# Side-chain swaps in a minibinder for a Bradyrhizobium Sel1 repeat protein

Target, a Sel1 repeat family protein: MRADSVSVARSAYARGDFVRAVRVLTPLALHGDPRAQAMLGFMYENGFGTPQAYEVASDLYCQAATAGNPFGQAMLGLMYDKGHGVPQDVVLAYKWLNLAAGRASPAQRSYYLRLRNAVASKMSTSQIAQGQALALNWAPGQF

Starting binder, 68 residues: KKKKKKKDKKELEKLAEKLIKKIKENKDSMSKEEKDDAGKEIAFLIYYLEELDADVEIIKRIIKAREN

The site is mostly helical. Binder helix 1 lies along the target's N-terminal stretch around R10, S11 and A14. Helix 2 crosses a hydrophobic patch formed by target Y13, M39, F42 and F71, with target E45 nearby, and helix 3 reaches target A107, Q108 and Y111.

All structures and binding changes here are computed predictions, not measurements. Each step is compared with the reference, meaning the best design up to that point.

## Helix 1 and the charged edge of helix 2

Step 1. Here E11→D raises predicted binding. The glutamate hydrogen-bonds to target S11, whereas the shorter aspartate only grazes target S11 and A14. Nearby, binder D8 gains a hydrogen bond to target S7 and binder L12 loses target A14. Helix 1 may be settling differently, but the contacts offer no clear explanation. This becomes the reference.

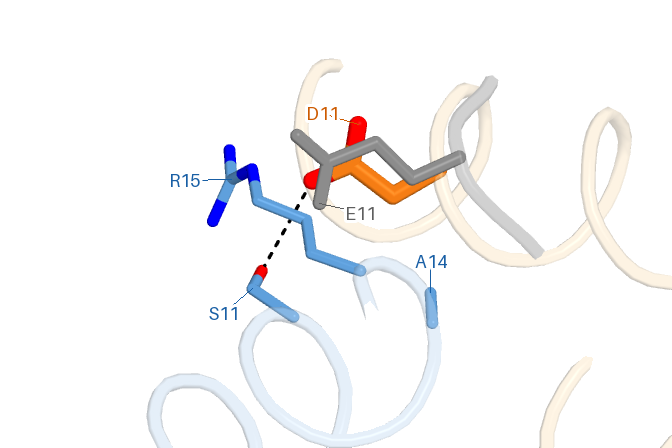
E11→D beside target S11, A14 and R15, with the old side chain gray, the new one orange and target residues blue. In every panel, a dashed line is a polar contact in that particular model; the discussion ignores those that don't recur across predictions.

Step 2. Compared with the reference, the binder carrying K40→I shows a predicted loss of affinity. Lysine does two jobs here: its carbon chain lies against target M75 and L78, and its charged tip pairs with target E45. Isoleucine keeps that packing and adds target F42, but cannot form the salt bridge, which is the likely cost. K40 stays.

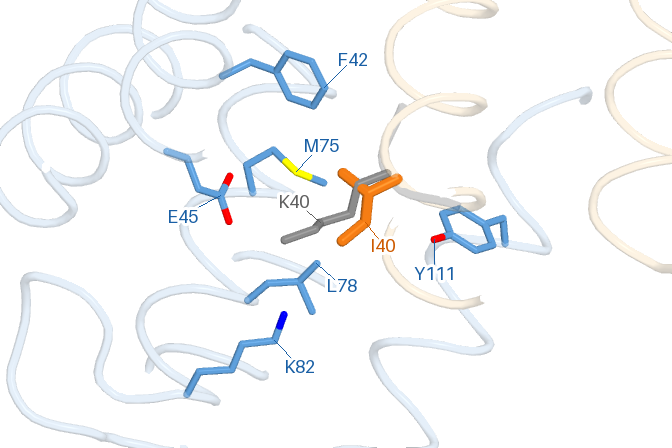
K40→I among target F42, E45, M75 and L78.

Step 3. The takeaway for K1→S is that modelled binding holds steady. Neither residue makes a lasting target contact from the binder's tip, so there is little to gain or lose. The reference is unchanged.

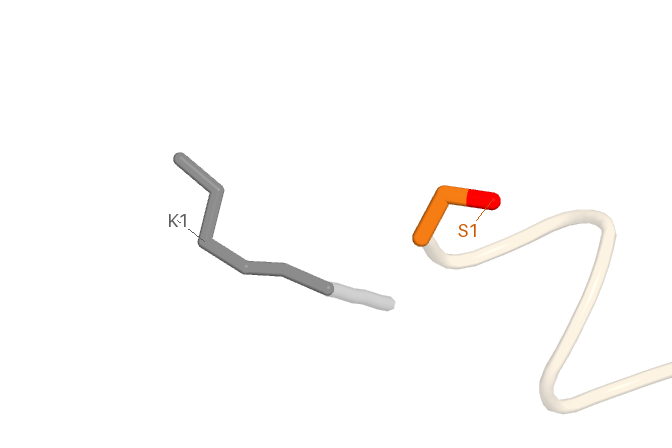
K1→S, with no target residue near enough to draw.

## Helix 2 across the hydrophobic patch

Step 4. Should the binder carry D8→Q + K40→Y + F44→M + Y47→V, its affinity is expected to fall sharply. No reliable complex emerges, so only the old contacts can guide us. Binder F44 sits among target Y13, M39, F42 and F71, while binder Y47 hydrogen-bonds to target N69 and leans on P70 and F71. Losing both rings along with the K40 salt bridge could plausibly unseat the helix, though no single swap can be blamed. The set is dropped.

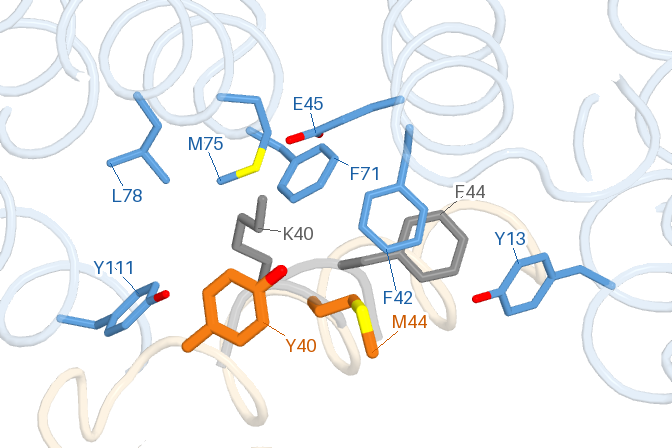
K40→Y and F44→M laid onto the earlier design's pose, near target Y13, F42, E45 and F71.

Step 5. Here A43→V + F44→Y + Y47→V + E50→R greatly lowers predicted binding, and the placement is again uncertain. Binder A43 fits against target F71 and Y111, where a branched side chain may lack room. Tyrosine at 44 would bring a hydroxyl into greasy surroundings, and arginine replaces a glutamate that hydrogen-bonds to target S105. Y47→V recurs from step 4 but is still not isolated. Nothing is kept.

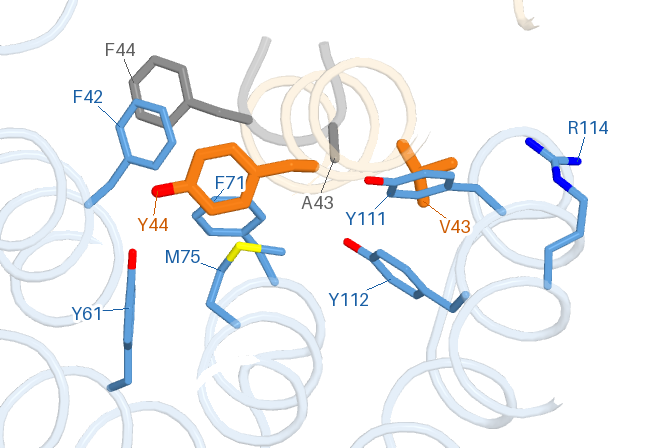
F44→Y and A43→V laid onto the earlier design's pose, near target F42, F71, M75 and Y111.

Step 6. Relative to the reference, L12→R + I46→L + E50→F brings a large predicted loss of affinity, without a trustworthy pose. Binder L12 rests on target R10, so an arginine there could meet charge repulsion. Binder I46 touches target Q108, and phenylalanine cannot reproduce binder E50's hydrogen bond to target S105. Any of these might contribute, and all are discarded.

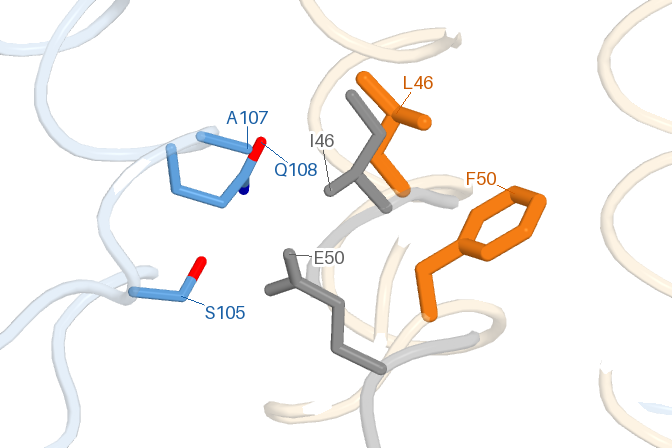
E50→F and I46→L near target S105, A107 and Q108.

Step 7. For Y48→L + R66→N, the upshot is that predicted binding improves greatly. Tyrosine 48 lies against target R10 and M39 and hydrogen-bonds to the target backbone at R35 and M39. Leucine gives up those bonds, keeps the packing and adds target Y13.

Asparagine 66 has no lasting contact, so arginine's hydrogen bonds to target A107 and Q108 and its packing on Y111 disappear. So does a positive charge close to target R114. A better fit at 48, less repulsion at 66, or both could explain the gain. The pair enters the reference.

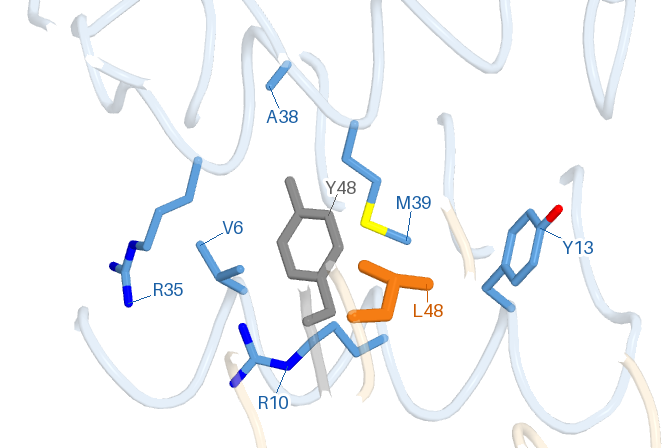
Y48→L beside target R10, Y13, R35 and M39.

## The flanks of the patch

Step 8. With D11→E, affinity is expected to hold steady. Both side chains rest on target A14. Since this reverses step 1 at no evident cost, the advantage of aspartate seems to depend on the rest of the binder. D11 remains.

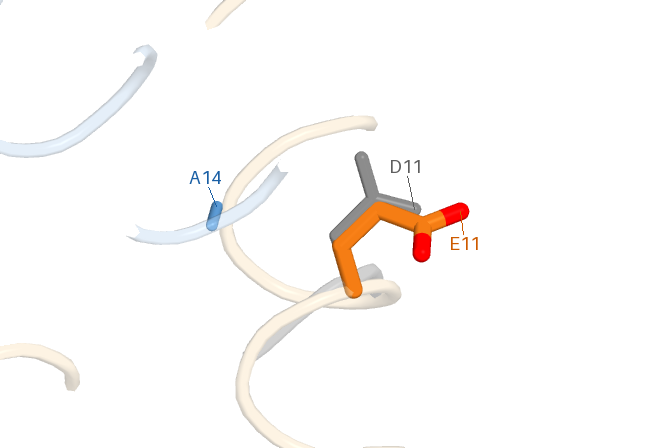
D11→E next to target A14.

Step 9. Here K1→S + K4→E + E41→L lowers modelled binding. Binder E41 lies against target F42 and F48, and leucine, although more hydrophobic, retains only F42. Position 4 loses a faint touch on target S11, and binder E51 slips off target R35. K1→S was neutral alone, which points toward the other swaps without separating them. The reference stands.

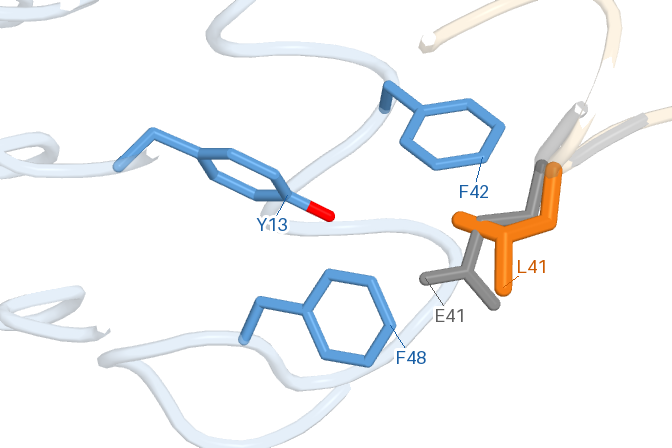
E41→L near target Y13, F42 and F48.

Step 10. Against the reference, the binder with D8→K + K40→R + E41→V + I63→L shows a steep drop in predicted affinity. Arginine preserves the salt bridge to target E45 but loses M75, and valine loses target F48. Lysine 8 moves the hydrogen bond from target S11 to S7 while bringing positive charge toward target R10. Leucine 63 still touches target A107. Thinner packing along helix 2 may contribute, suggesting that the salt bridge alone is not enough. The set is left behind.

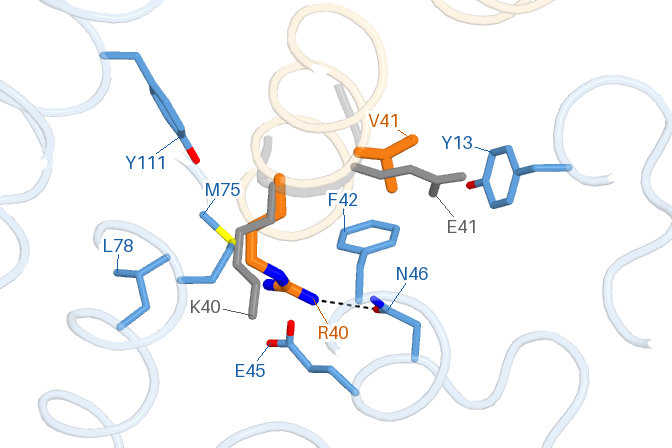
K40→R and E41→V near target F42, E45, M75 and L78.

Step 11. The takeaway for E41→P + I46→E + I63→Y + E67→D is that predicted binding deteriorates badly, with no dependable pose. Proline is a natural suspect because it interrupts backbone hydrogen bonding within helix 2. The set also puts a charge where binder I46 meets target Q108, and a large ring where binder I63 meets target A107. Binder E67 only brushed target R114. None carries forward.

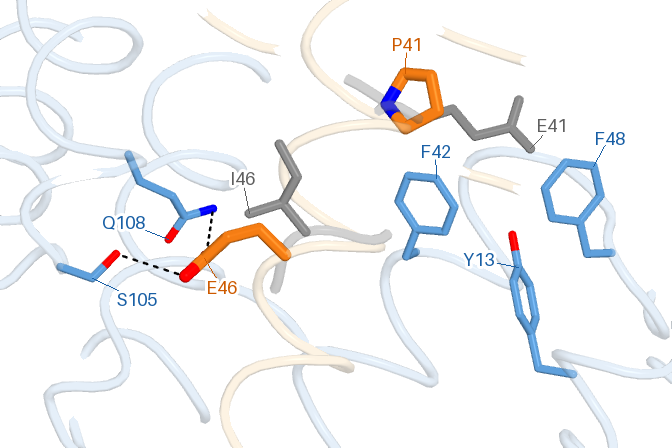
E41→P and I46→E near target F42, F48, S105 and Q108.

Step 12. Should the binder carry D8→A + E41→L + I46→A + Y47→M, its predicted affinity stays about level. Hydrogen bonds to target S11 and N69 vanish, but alanine 8 still rests on target S11 and methionine 47 on target F71. Alanine 46 hardly reaches target Q108, and leucine 41 again keeps only target F42. Meanwhile, binder A43 gains target F71, and binder G39 gains a backbone hydrogen bond to target Y111, perhaps offsetting the losses. The reference stays.

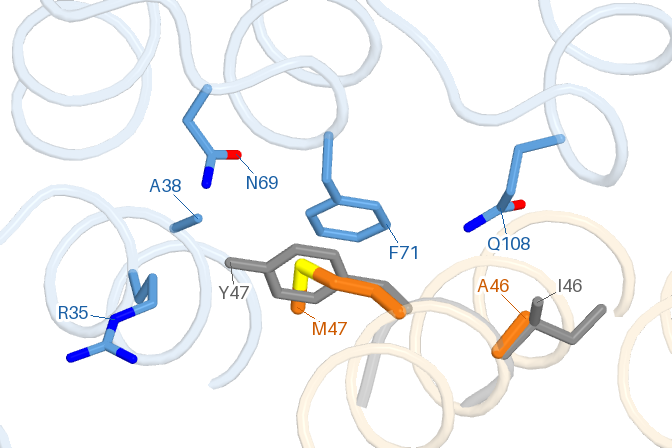
Y47→M and I46→A near target A38, N69, F71 and Q108.

## Around target R10

Step 13. Here D8→E + I46→A + L48→F sharply lowers predicted binding. Glutamate 8 forms a salt bridge with target R10 and a hydrogen bond to S7, which looks attractive. However, phenylalanine 48 loses target Y13, and binder E51 no longer lies against target R10. I46→A was tolerated in step 12, so suspicion falls more on the other swaps, perhaps through crowding around that arginine. The set is dropped.

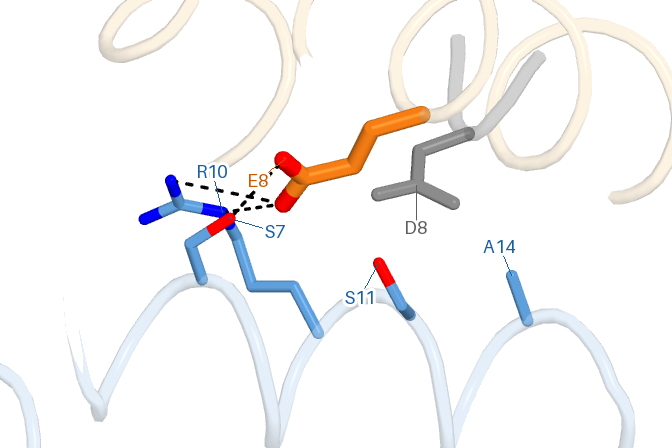
D8→E beside target S7, R10, S11 and A14.

Step 14. Compared with the reference, D11→V + L48→T + E51→D gives a large computed loss of affinity. Valine still touches target A14. Threonine keeps target R10 but loses Y13 and M39, while aspartate retains the salt bridge to target R10 but loses R35. Shortening neighboring side chains together may leave this side of the interface underfilled. These swaps are not kept.

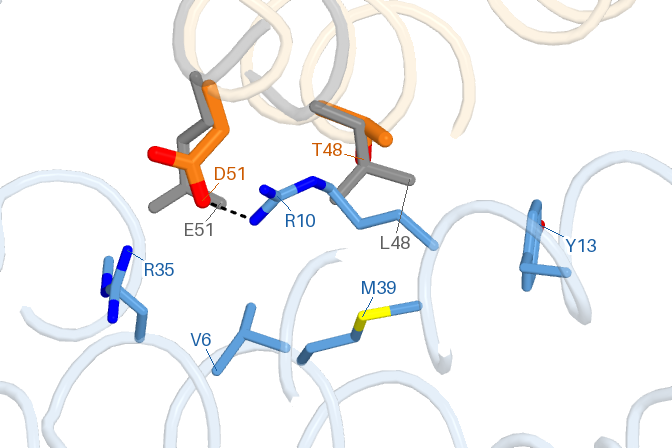
E51→D and L48→T near target R10, Y13, R35 and M39.

Step 15. For D8→Q + L52→A + I59→V, modelled binding holds steady. Glutamine hydrogen-bonds to target S7, R10 and S11, but alanine 52 nearly loses target R10, and binder E51's salt bridge to it disappears. Position 59 just skims target A107 either way. The gains and losses may cancel, and the reference is unchanged.

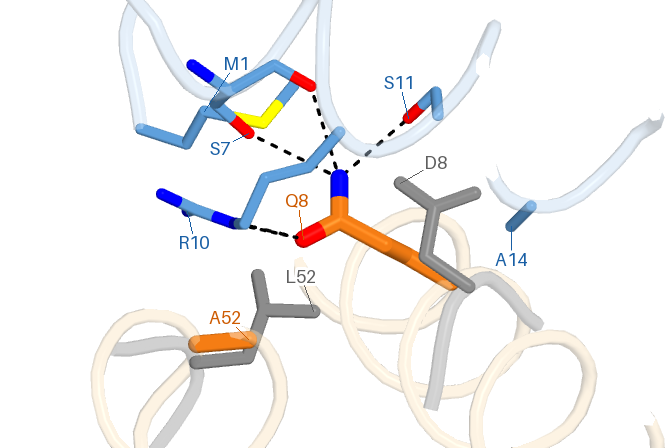
D8→Q and L52→A near target S7, R10 and S11.

## Helix 1 and its neighbors along the site

Step 16. With D8→A + I62→L + I63→V, affinity is expected to rise. Alanine gives up the hydrogen bond to target S11 while staying packed against it. Binder D11 now takes over that bond and forms a salt bridge with target R15, although binder E41 loses target F42 and F48. Position 62 has no lasting target contact, and valine 63 keeps target A107.

A small, helix-favoring residue at 8 may let helix 1 sit better. Still, D8→A also appeared in the neutral step 12, so the helix 3 swaps may matter. All three join the reference.

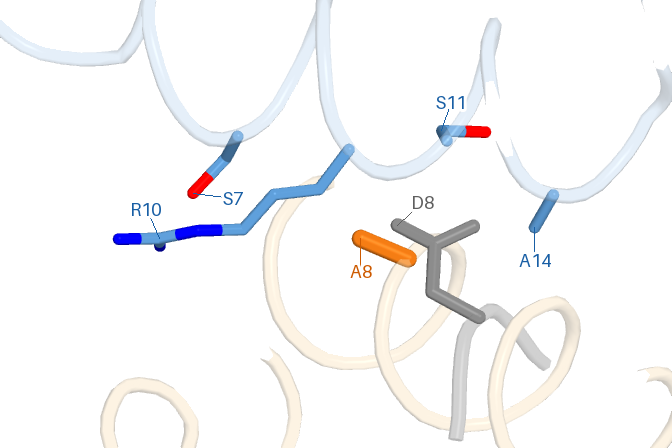
D8→A beside target S7, R10, S11 and A14.

Step 17. Here K1→S + K4→E + K5→R + Y47→M raises predicted binding. Methionine trades tyrosine's contacts with target N69 for packing on target A38 while keeping F71, and binder A43 gains target F71 too. Glutamate 4 settles on target V8, serine 1 remains peripheral, and arginine 5 sits near the like-charged target R10. A flexible hydrophobic chain may suit the target's A38–F71 surface, but Y47→M and K4→E have each appeared in sets that brought no gain. The whole set becomes the reference.

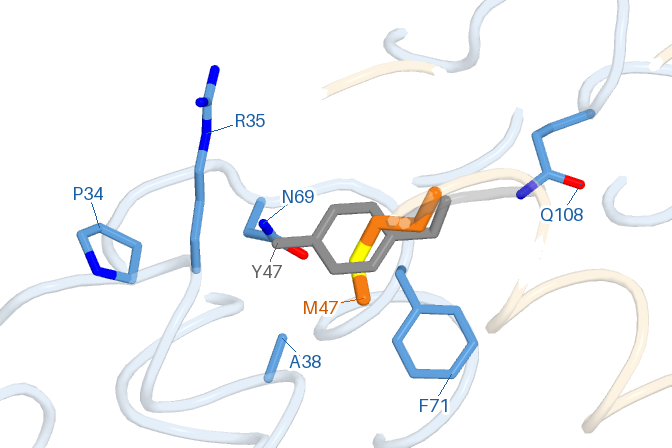
Y47→M near target A38, N69 and F71.

Step 18. Relative to the reference, the binder carrying E4→K + R5→N + M47→S + L48→N shows about the same predicted affinity. Serine loses target A38 but keeps F71. Asparagine 48 loses target M39 but hydrogen-bonds to target R10. Lysine 4 touches target D4 and V8, while asparagine 5 replaces a potential repulsion with a hydrogen bond to target S7. New polar contacts may compensate for lost packing, so hydrophobic residues at 47 and 48 are apparently not essential. The reference stands.

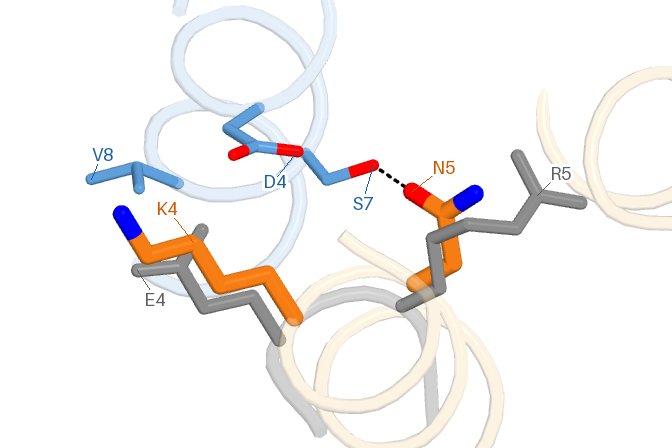
E4→K and R5→N near target D4, S7 and V8.

Step 19. The takeaway for R5→K is that predicted binding holds steady. Lysine lightly touches target S7 and is no longer close to target R10. Removing that like-charge encounter makes no clear difference, so R5 stays.

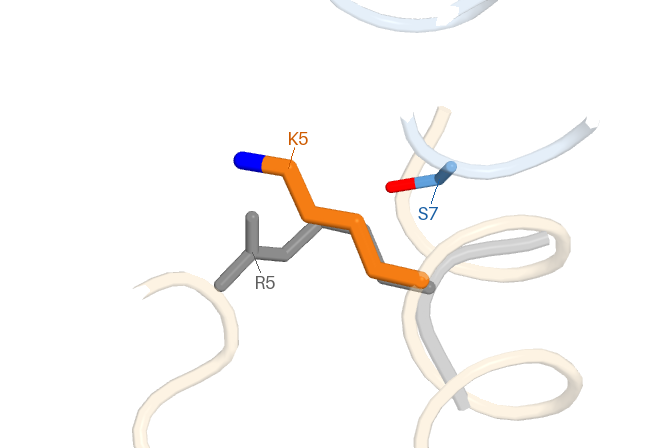
R5→K next to target S7.

## The assembled interface

The best design comes from step 17. It has a confidently modelled interface and is predicted to bind far better than the start, carrying K1→S + K4→E + K5→R + D8→A + E11→D + Y47→M + Y48→L + I62→L + I63→V + R66→N.

Final binder: SKKERKKAKKDLEKLAEKLIKKIKENKDSMSKEEKDDAGKEIAFLIMLLEELDADVEIIKRLVKANEN

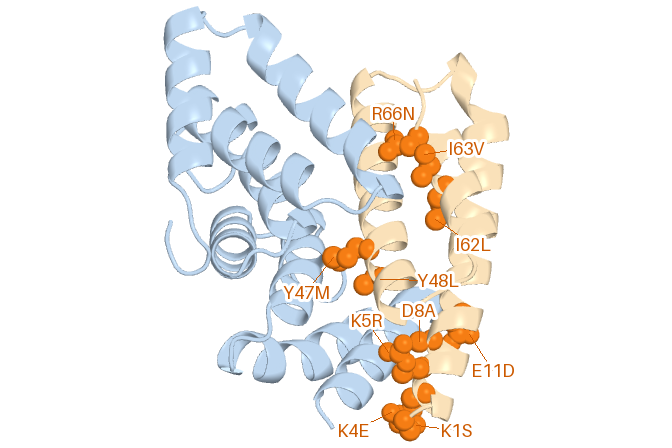
The whole final complex, with the target pale blue, the binder pale orange and side chains that differ from the start as orange spheres.

## What this target wants

The predictions favor a binder anchored by helix 2. Binder F44 fills the patch of target Y13, M39, F42 and F71, with small A43 against target F71 and Y111, though both were only changed in combinations. The most direct evidence is for binder K40, whose lysine combines packing on target M75 and L78 with a salt bridge to E45.

Beside that core, the predictions favor methionine at binder 47 and leucine at 48, although serine and asparagine are tolerated together in one setting. Binder L12, E51 and L52 surround target R10, and binder E50 hydrogen-bonds to target S105. On helix 1, the preferred arrangement is alanine at 8 with an acid at 11 facing target S11 and R15. On helix 3, it is valine at 63 against target A107 and a neutral residue at 66 near target R114. Binder positions 1 and 5 look permissive.

The predictions argue against exchanging binder K40 for a purely hydrophobic residue. More tentatively, since the evidence comes from combined swaps, they disfavor proline within helix 2, replacing F44 or E50, valine at 47, and phenylalanine or threonine at 48. An added hydrogen bond or salt bridge does not by itself ensure better predicted binding, so check what packing is lost to make it.